# Mutating a nanobody against lipoate–protein ligase

The target is lipoate–protein ligase from Candidatus Bathyarchaeota archaeon.

Target sequence: MSGANSKIFLLALKTLNLSAGSLKIFLFWWFSMLRAEYKAEGGKLIKVQLKKEDDKIGFIRITGDFFMHPEDLIEDFEKALLGCPINEDVITKVIRDFINERRATLLGATPEDFAKCIIKAGGNVG

Starting nanobody, numbered sequentially: EVQLVESGGGLVQAGESLRLSCAASGSIGEIYSMGWYRQPPGKQREGVAAIYAAGSTTYAESVKGRFAISKANAKNTVYLQMNSLRPEDTAVYYCKVLDAYGDYWGQGTQVTVSS

This is the structural model for those sequences.
């Protein structure tokens, strides 16, 4: 962990007023999270935070500057991916199914772009 | 090879309920989503409800609060409880399942809601 990142984390933790035990749990959780960014061909950025459980998605947070409408669908989108294997074809199909089932509008990124970002995160070492 | 068997459709009056079932059999792998689509007369097929691997659900806005999707994992079966039915719910209802090998569709079951 670089010195700049360590200082930033220490300052944030002082602001949150964490106990020593809570600090250990927070740091473990933070550093065990897998992360990736992916630039879609439409020029929009996808960011993924991911934890694996038995080679499946156990936690996922998706952010970025793509457009999804209604905007409150993003939490449901994330939940639809829980329990999926880290497999590009399966993830793409689940995302496509979700978009179709909710008749969601998705601009600036395709289901394949999200799947590629998730696979990239799943291959990283935290 | 996977087969989907749908049941529970029929003719009902507005305000009544129906329960659709769809059982997946054959060489089915781990299921990642199960759902229902419908095709109203003269219209394109549209999504109704889905249930995903971890148990989360989603609904089309027009059925939210009236329909409930659920599954029995041990039986590879998905259910759609349809309450407070309206004439505009009249459609052929299709079950859809996604597993590790691909998408599968049922043959469709007719639901007709008379006023």
């Amino acid at each position: 962990m670089s010195g700049a990142n360590s200082k930033i984390f220490l300052l944030a933790l002082k602001t949150l007023n964490l106990s020593a035990g809570s600090l250990k749990i927070f740091l473990f959780w933070w550093f065990s999270m897998l992360r990736a960014e992916y630039k879609a061909e439409g020029g929009k950025l996808i960011k993924v935070q991911l934890k694996k459980e038995d080679d499946k998605i156990g936690f996922i947070r998706i952010t970025g500057d793509f457009f999804m409408h209604p905007e409150d669908l993003i939490e449901d989108f994330e939940k639809a991916l829980l329990g999926c294997p880290i497999n590009e074809d399966v993830i793409t199909k689940v995302i496509r199914d979700f978009i179709n089932e909710r008749r969601a509008t998705l601009l600036g990124a395709t289901p394949e772009d999200f799947a590629k970002c998730i696979i990239k995160a799943g291959g990283n070492v935290g | 090879e996977v087969q989907l068997v749908e049941s529970g459709g029929g003719l009902v009056q507005a305000g009544e309920s129906l329960r659709l079932s769809c059982a997946a059999s054959g060489s089915i792998g781990e299921i990642y989503s199960m759902g229902w689509y419908r095709q109203p007369p003269g219209k394109q097929r549209e999504g109704v409800a889905a249930i995903y691997a971890a148990g989360s659900t989603t609904y089309a806005e027009s059925v939210k609060g009236r329909f409930a999707i659920s599954k029995a994992n041990a039986k590879n079966t998905v259910y759609l409880q349809m309450n407070s039915l309206r004439p505009e719910d009249t459609a052929v209802y299709y079950c859809k399942v996604l597993d590790a090998y691909g998408d599968y569709w049922g043959q469709g079951t007719q639901v007709t809601v008379s006023s």

Every structure and mutational effect here is inferred from a model's predictions, not measured.

## Tyr32Leu and Gly35Arg

In the binder's CDR1 loop, Tyr32 rests on target Pro85 and Val90, while Gly35 grazes target Glu101. Here is the call for this mutant: predicted binding is down.

Leu32 trades target Pro85 for Val94, and Arg35 forms a salt bridge with target Asp97. The pose shifts, and the loss of framework contacts to target Glu101 and Arg103 may outweigh the gains.

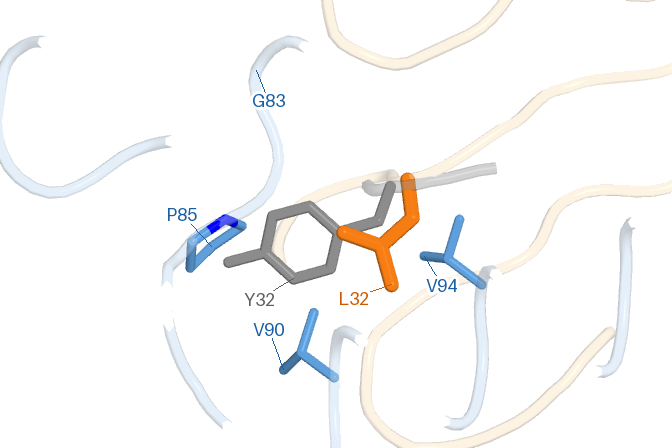
Tyr32Leu, with the old side chain gray, the new one orange, and target Gly83, Pro85, Val90 and Val94 blue. Here and below, any dashes link polar atoms that lie close in one sampled model; the text goes by what most predictions agree on, which may be fewer bonds.

## Ser56Arg and Asp103Glu

Back in the starting design, Ser56 in CDR2 hydrogen-bonds to the backbone of target Lys79, and Asp103 in CDR3 has no steady partner. Following these mutations, the target is expected to be bound far worse.

The model cannot place the binder reliably, so no contacts explain the result.

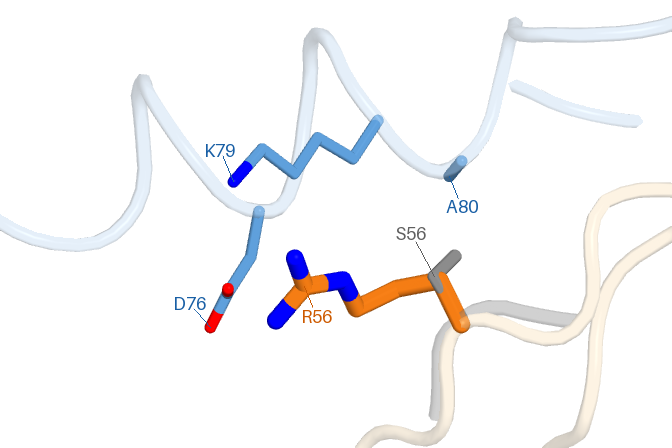
Ser56Arg beside target Asp76, Lys79 and Ala80.

## Ser33Gly and Gly35Ala

Ser33 in CDR1 hydrogen-bonds to target Asp97, and Gly35 lies just within reach of target Glu101. By the model's reckoning, this mutant is a far weaker binder than the starting design.

No dependable pose emerges. Either the missing hydroxyl or crowding at position 35 could be responsible.

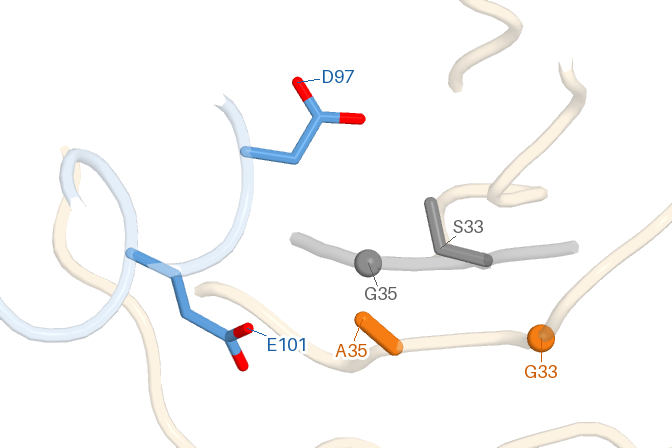
Ser33Gly and Gly35Ala with target Asp97 and Glu101.

## Ser33Arg and Ala54Arg

Ser33, the partner of target Asp97, now changes along with Ala54, which sits in CDR2 against target Leu82. The call for this pair: predicted binding is up.

Arg33 forms salt bridges with target Asp97 and Glu101, one helical turn apart. Arg54 pairs with target Glu53 while lying against Leu82 and Gly83. Long, positive side chains seem to suit both acidic sites, despite some lost contacts elsewhere. Both mutations are carried forward.

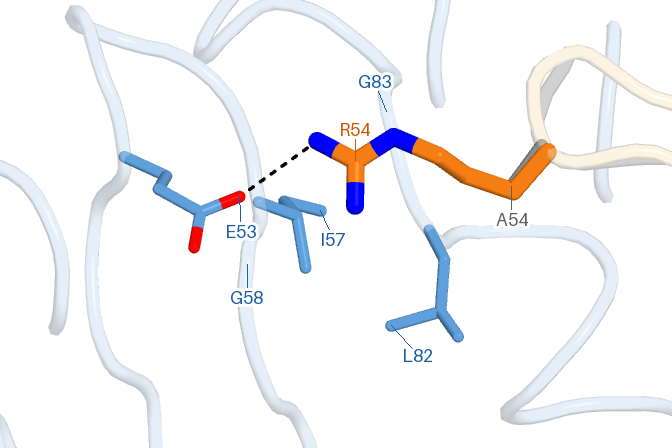
Ala54Arg near target Glu53, Leu82 and Gly83.

## Thr58Trp and Tyr59Phe

In CDR2, Thr58 touches target Phe98 and Arg102 and hydrogen-bonds to Glu101; Tyr59 only brushes the latter two. Following these mutations, the target is predicted to be bound better than by the best design so far.

Trp58 lies against target Glu101 and Arg102, whose long side chains may suit its broad ring. Phe59 makes no lasting contact. Binder Lys64 also no longer sits near target Arg102, possibly easing repulsion. Both mutations are kept.

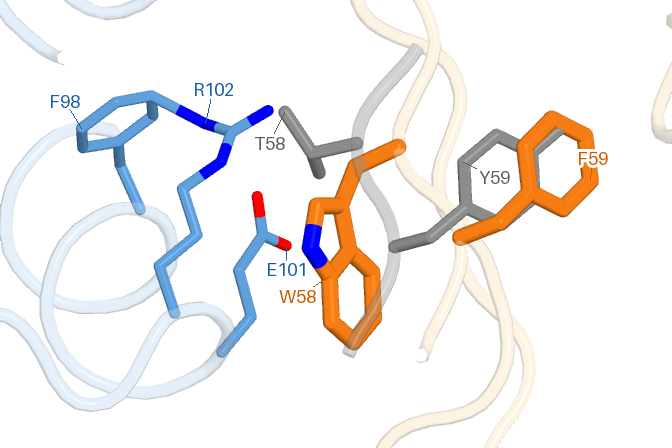
Thr58Trp and Tyr59Phe with target Phe98, Glu101 and Arg102.

## Tyr32Trp and Arg33Tyr

Tyr32 covers target Pro85 and Val90, while Arg33 bridges target Asp97 and Glu101. The model reckons this mutant a far weaker binder than the best design so far.

Trp32 keeps the same partners. Tyr33 touches target Asp97 and hydrogen-bonds to Glu101, but a neutral ring cannot form salt bridges, which is the likely cost.

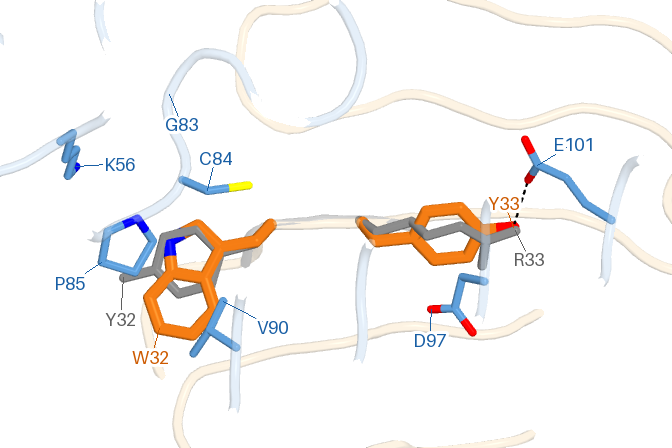
Tyr32Trp and Arg33Tyr with target Pro85, Val90, Asp97 and Glu101.

## Arg33Lys and Trp58Arg

Arg33 pairs with the acidic target helix, and Trp58 leans on target Glu101 and Arg102. Here the call is that computed binding is sharply down.

Lys33 preserves the salt bridges. Arg58 gains one with target Asp76 but brings positive charge near target Arg102, as does binder Lys64. Repulsion and the missing ring are plausible causes, though lysine may also be an imperfect substitute.

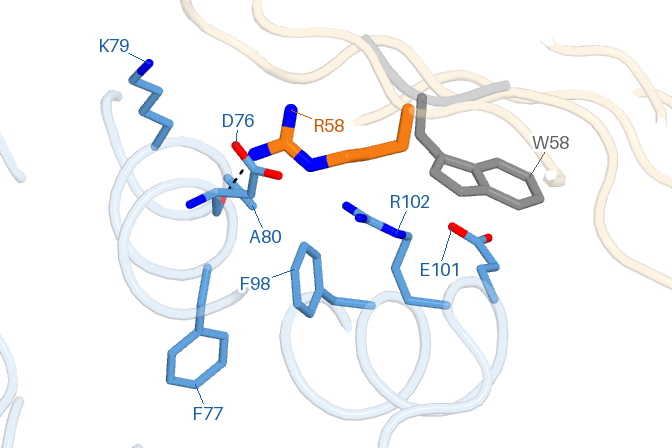
Trp58Arg among target Asp76, Phe98, Glu101 and Arg102.

## Ala53Phe and Ser56Phe

In CDR2, Ala53 meets target Gly83, and Ser56 now only skims target Lys79 and Ala80. With both phenylalanines, the target is expected to be bound worse than by the best design so far.

Phe53 additionally reaches target Lys56, and Phe56 spreads over target Asp76, Lys79 and Ala80. The added contacts do not explain the decline, although covering charged groups with nonpolar rings may be costly.

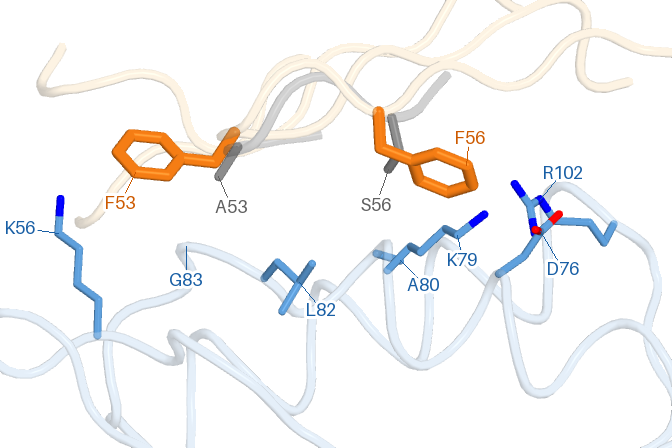
Ala53Phe and Ser56Phe near target Lys56, Asp76, Lys79, Ala80 and Gly83.

## Tyr32Asn and Trp58Asp

Tyr32 sits on target Pro85 and Val90, and Trp58 on target Glu101 and Arg102. By the model's estimate, this mutant binds far more weakly than the best design so far.

Its placement is uncertain. Removing both rings probably sacrifices packing, and Asp58 might repel target Glu101.

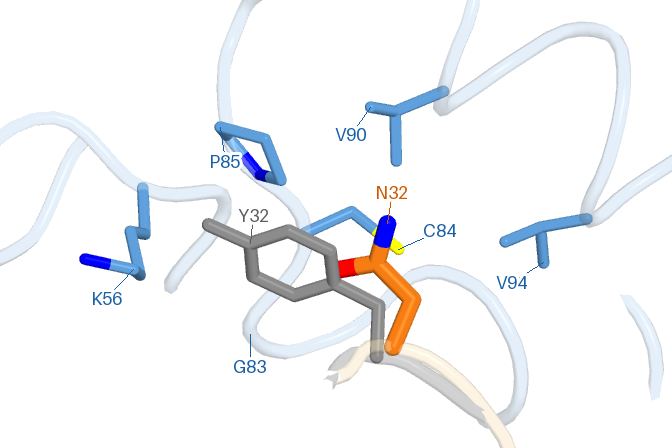
Tyr32Asn, laid onto the earlier design's pose, near target Lys56, Pro85 and Val90.

## Glu30Asp and Tyr52Arg

Glu30 in CDR1 forms a salt bridge with target Lys56. Tyr52 in CDR2 contacts target Ala80 and Val94 and hydrogen-bonds to Glu101. The prediction for this pair: binding is far down.

There is no trustworthy pose to inspect. The shorter acid may miss its partner, or arginine may fit poorly against nonpolar residues.

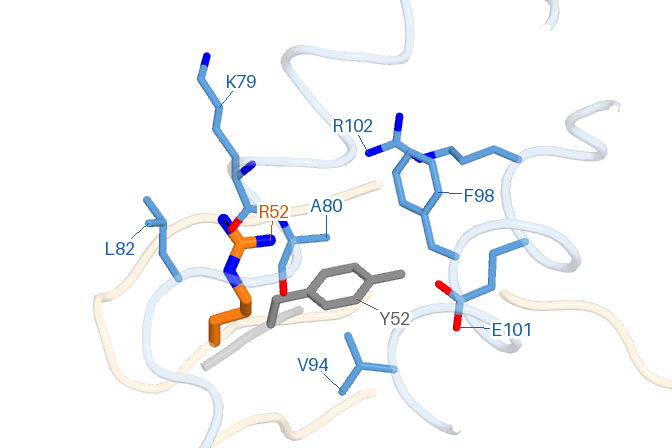
Tyr52Arg among target Ala80, Val94, Phe98 and Glu101.

## Arg33Val and Asp99Ile

Arg33 engages target Asp97 and Glu101, whereas Asp99 in CDR3 hardly reaches target Val90. After these mutations, the target is predicted to be bound worse than by the best design so far.

Val33 touches target Val94 instead, and Ile99 finds no stable partner. The lost salt bridges are the likeliest reason.

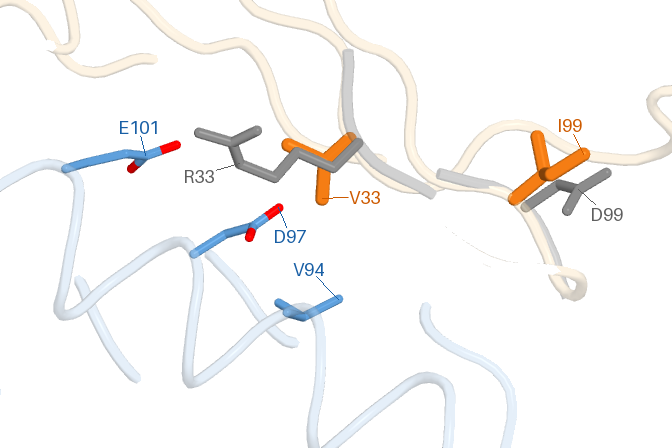
Arg33Val and Asp99Ile with target Val94, Asp97 and Glu101.

## Tyr52Ser and Ser56Thr

Tyr52 spans target Ala80, Val94 and Glu101, while Ser56 grazes target Lys79 and Ala80. As modelled, this mutant is a much weaker binder than the best design so far.

Ser52 loses hold of the target, Thr56 remains marginal, and Arg33 loses its salt bridge to target Asp97. The tyrosine may therefore support neighboring contacts as well as its own.

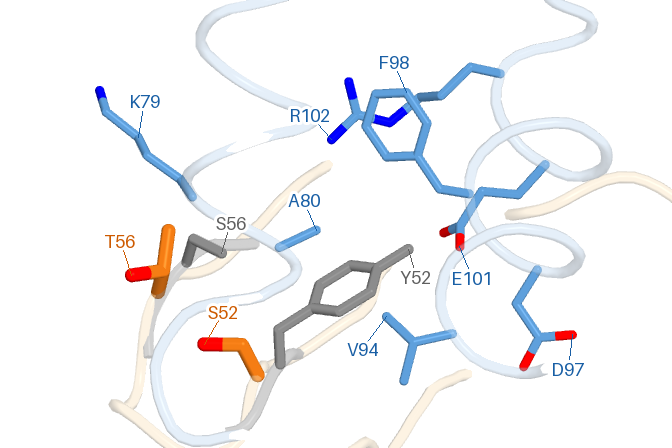
Tyr52Ser and Ser56Thr with target Lys79, Ala80, Val94, Asp97 and Glu101.

## Ser56Glu and Ala100Met

Both residues make only glancing contact, Ser56 with target Lys79 and Ala80, and Ala100 in CDR3 with target Val90. Here is the call: predicted binding is about flat.

Met100 reaches target Pro85 and Asn87. Glu56 touches target Lys79 but approaches the negative Asp76, so gains and repulsion may cancel. Neither mutation is kept.

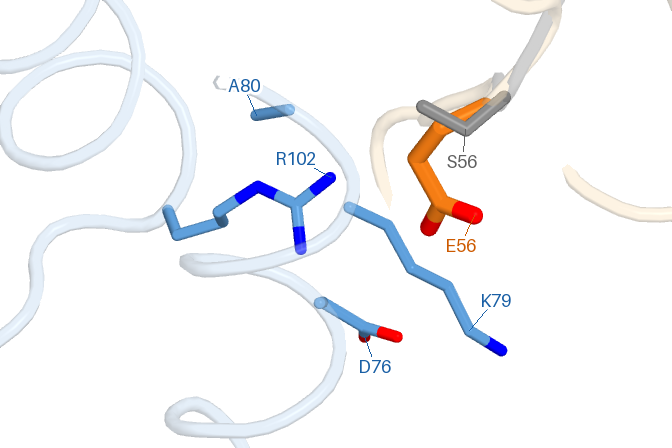
Ser56Glu beside target Asp76, Lys79 and Ala80.

## Arg33Thr and Arg54Gly

These arginines supply salt bridges to target Asp97, Glu101 and Glu53. Following their replacement, the target is expected to be bound far worse than by the best design so far.

Thr33 merely brushes target Val94, and Gly54 makes a backbone hydrogen bond with target Leu82. New contacts here and elsewhere apparently cannot replace the charge pairing.

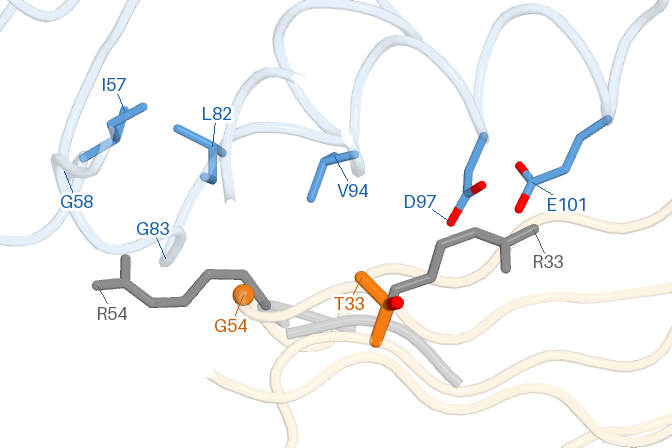
Arg33Thr and Arg54Gly with target Leu82, Val94, Asp97 and Glu101.

## Met34Ala and Tyr101Ser

Met34 in CDR1 has no persistent target contact, and Tyr101 in CDR3 scarcely meets target Lys93. By the model's reckoning, this mutant is a stronger binder than the best design so far.

Neither new residue holds the target, and binder Leu98 loses contact with target Val94, so the contacts do not explain the gain. The loops may settle differently. Both mutations are carried forward.

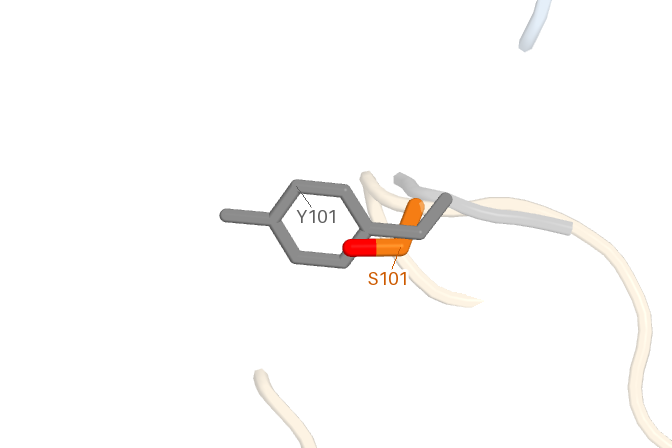
Tyr101Ser, with no target residue close enough to draw.

## Tyr32Leu and Tyr52Phe

Tyr32 now touches target Lys56, Pro85 and Val90. Tyr52 rests against target Ala80, Val94 and Glu101, hydrogen-bonding to the last. The call for this mutant: modelled binding is steeply down.

Leu32 retains only target Pro85, and Phe52, lacking the hydroxyl, only target Ala80. Reduced packing and the lost hydrogen bond may both contribute.

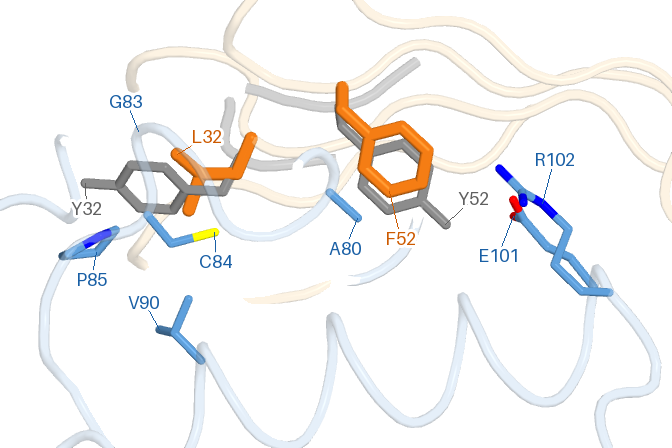
Tyr32Leu and Tyr52Phe with target Ala80, Pro85, Val90 and Glu101.

## Ser56Val and Trp58Ser

Ser56 skims target Lys79 and Ala80, and Trp58 covers target Glu101 and Arg102. Following these mutations, the target is predicted to be held less well than by the best design so far.

Val56 settles against target Lys79, but Ser58 reaches only target Arg102, and Tyr52 loses its packing against target Glu101. Serine probably leaves too much of this surface uncovered.

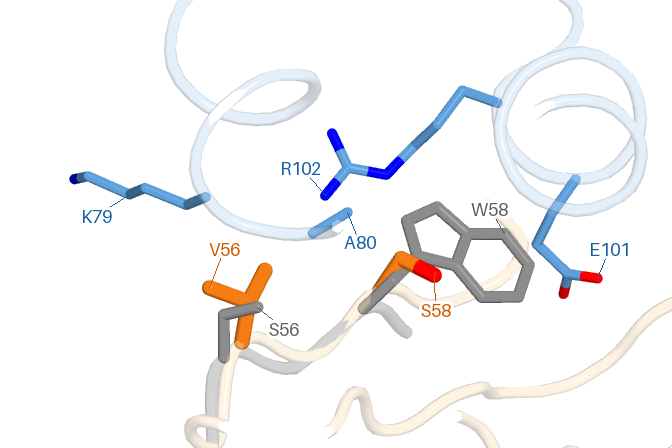
Ser56Val and Trp58Ser with target Lys79, Ala80, Glu101 and Arg102.

## Trp58Thr and Asp103Thr

Trp58 lies across target Glu101 and Arg102. Asp103 now touches target Lys93 and sits near the like-charged target Asp97. The model rates this mutant a weaker binder than the best design so far.

Thr103 removes that repulsion but nearly loses target Lys93. Thr58 contacts only target Arg102, and Tyr52 lets go of target Glu101, again suggesting that tryptophan supports this patch.

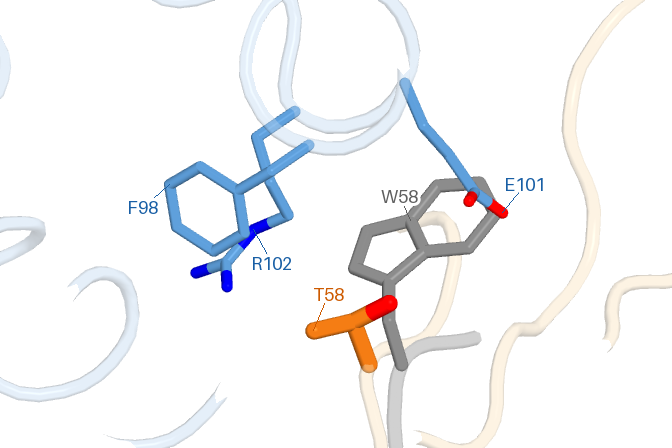
Trp58Thr near target Phe98, Glu101 and Arg102.

## Ser33Arg, Met34Ala, Ala54Arg, Thr58Trp, Tyr59Phe and Tyr101Ser together

The best design overall carries these six mutations and is predicted to bind far better than the starting nanobody, with a confidently modelled interface.

Final sequence: EVQLVESGGGLVQAGESLRLSCAASGSIGEIYRAGWYRQPPGKQREGVAAIYARGSTWFAESVKGRFAISKANAKNTVYLQMNSLRPEDTAVYYCKVLDASGDYWGQGTQVTVSS

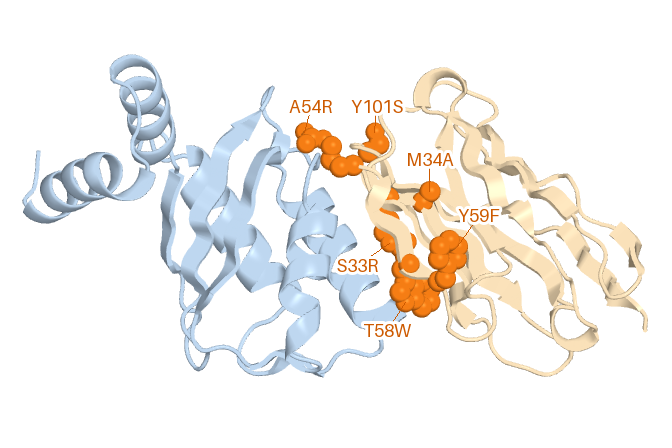
The whole final complex, with the target pale blue, the binder pale orange and the mutated side chains as orange spheres.

## What this target wants from a binder

Because the mutations come in pairs, preferences at single positions are inferences. The predictions favor arginine at binder position 33, facing target Asp97 and Glu101, and at 54, facing target Glu53. They also favor aromatic side chains: Tyr32 over target Pro85 and Val90, Tyr52 against target Ala80 and Val94 with a hydrogen bond to Glu101, and Trp58 across target Glu101 and Arg102. Supporting salt bridges join binder Glu30 to target Lys56 and binder Lys96 to target Asp97. Small residues at 34 and 101 are favored together, for reasons the contacts leave open.

The predictions argue against neutral replacements for Arg33, against giving up the tyrosines at 32 and 52, and against small or charged residues at 58. No mutant with extra bulk at 53 or 56 improves predicted binding, even when it touches more of the target.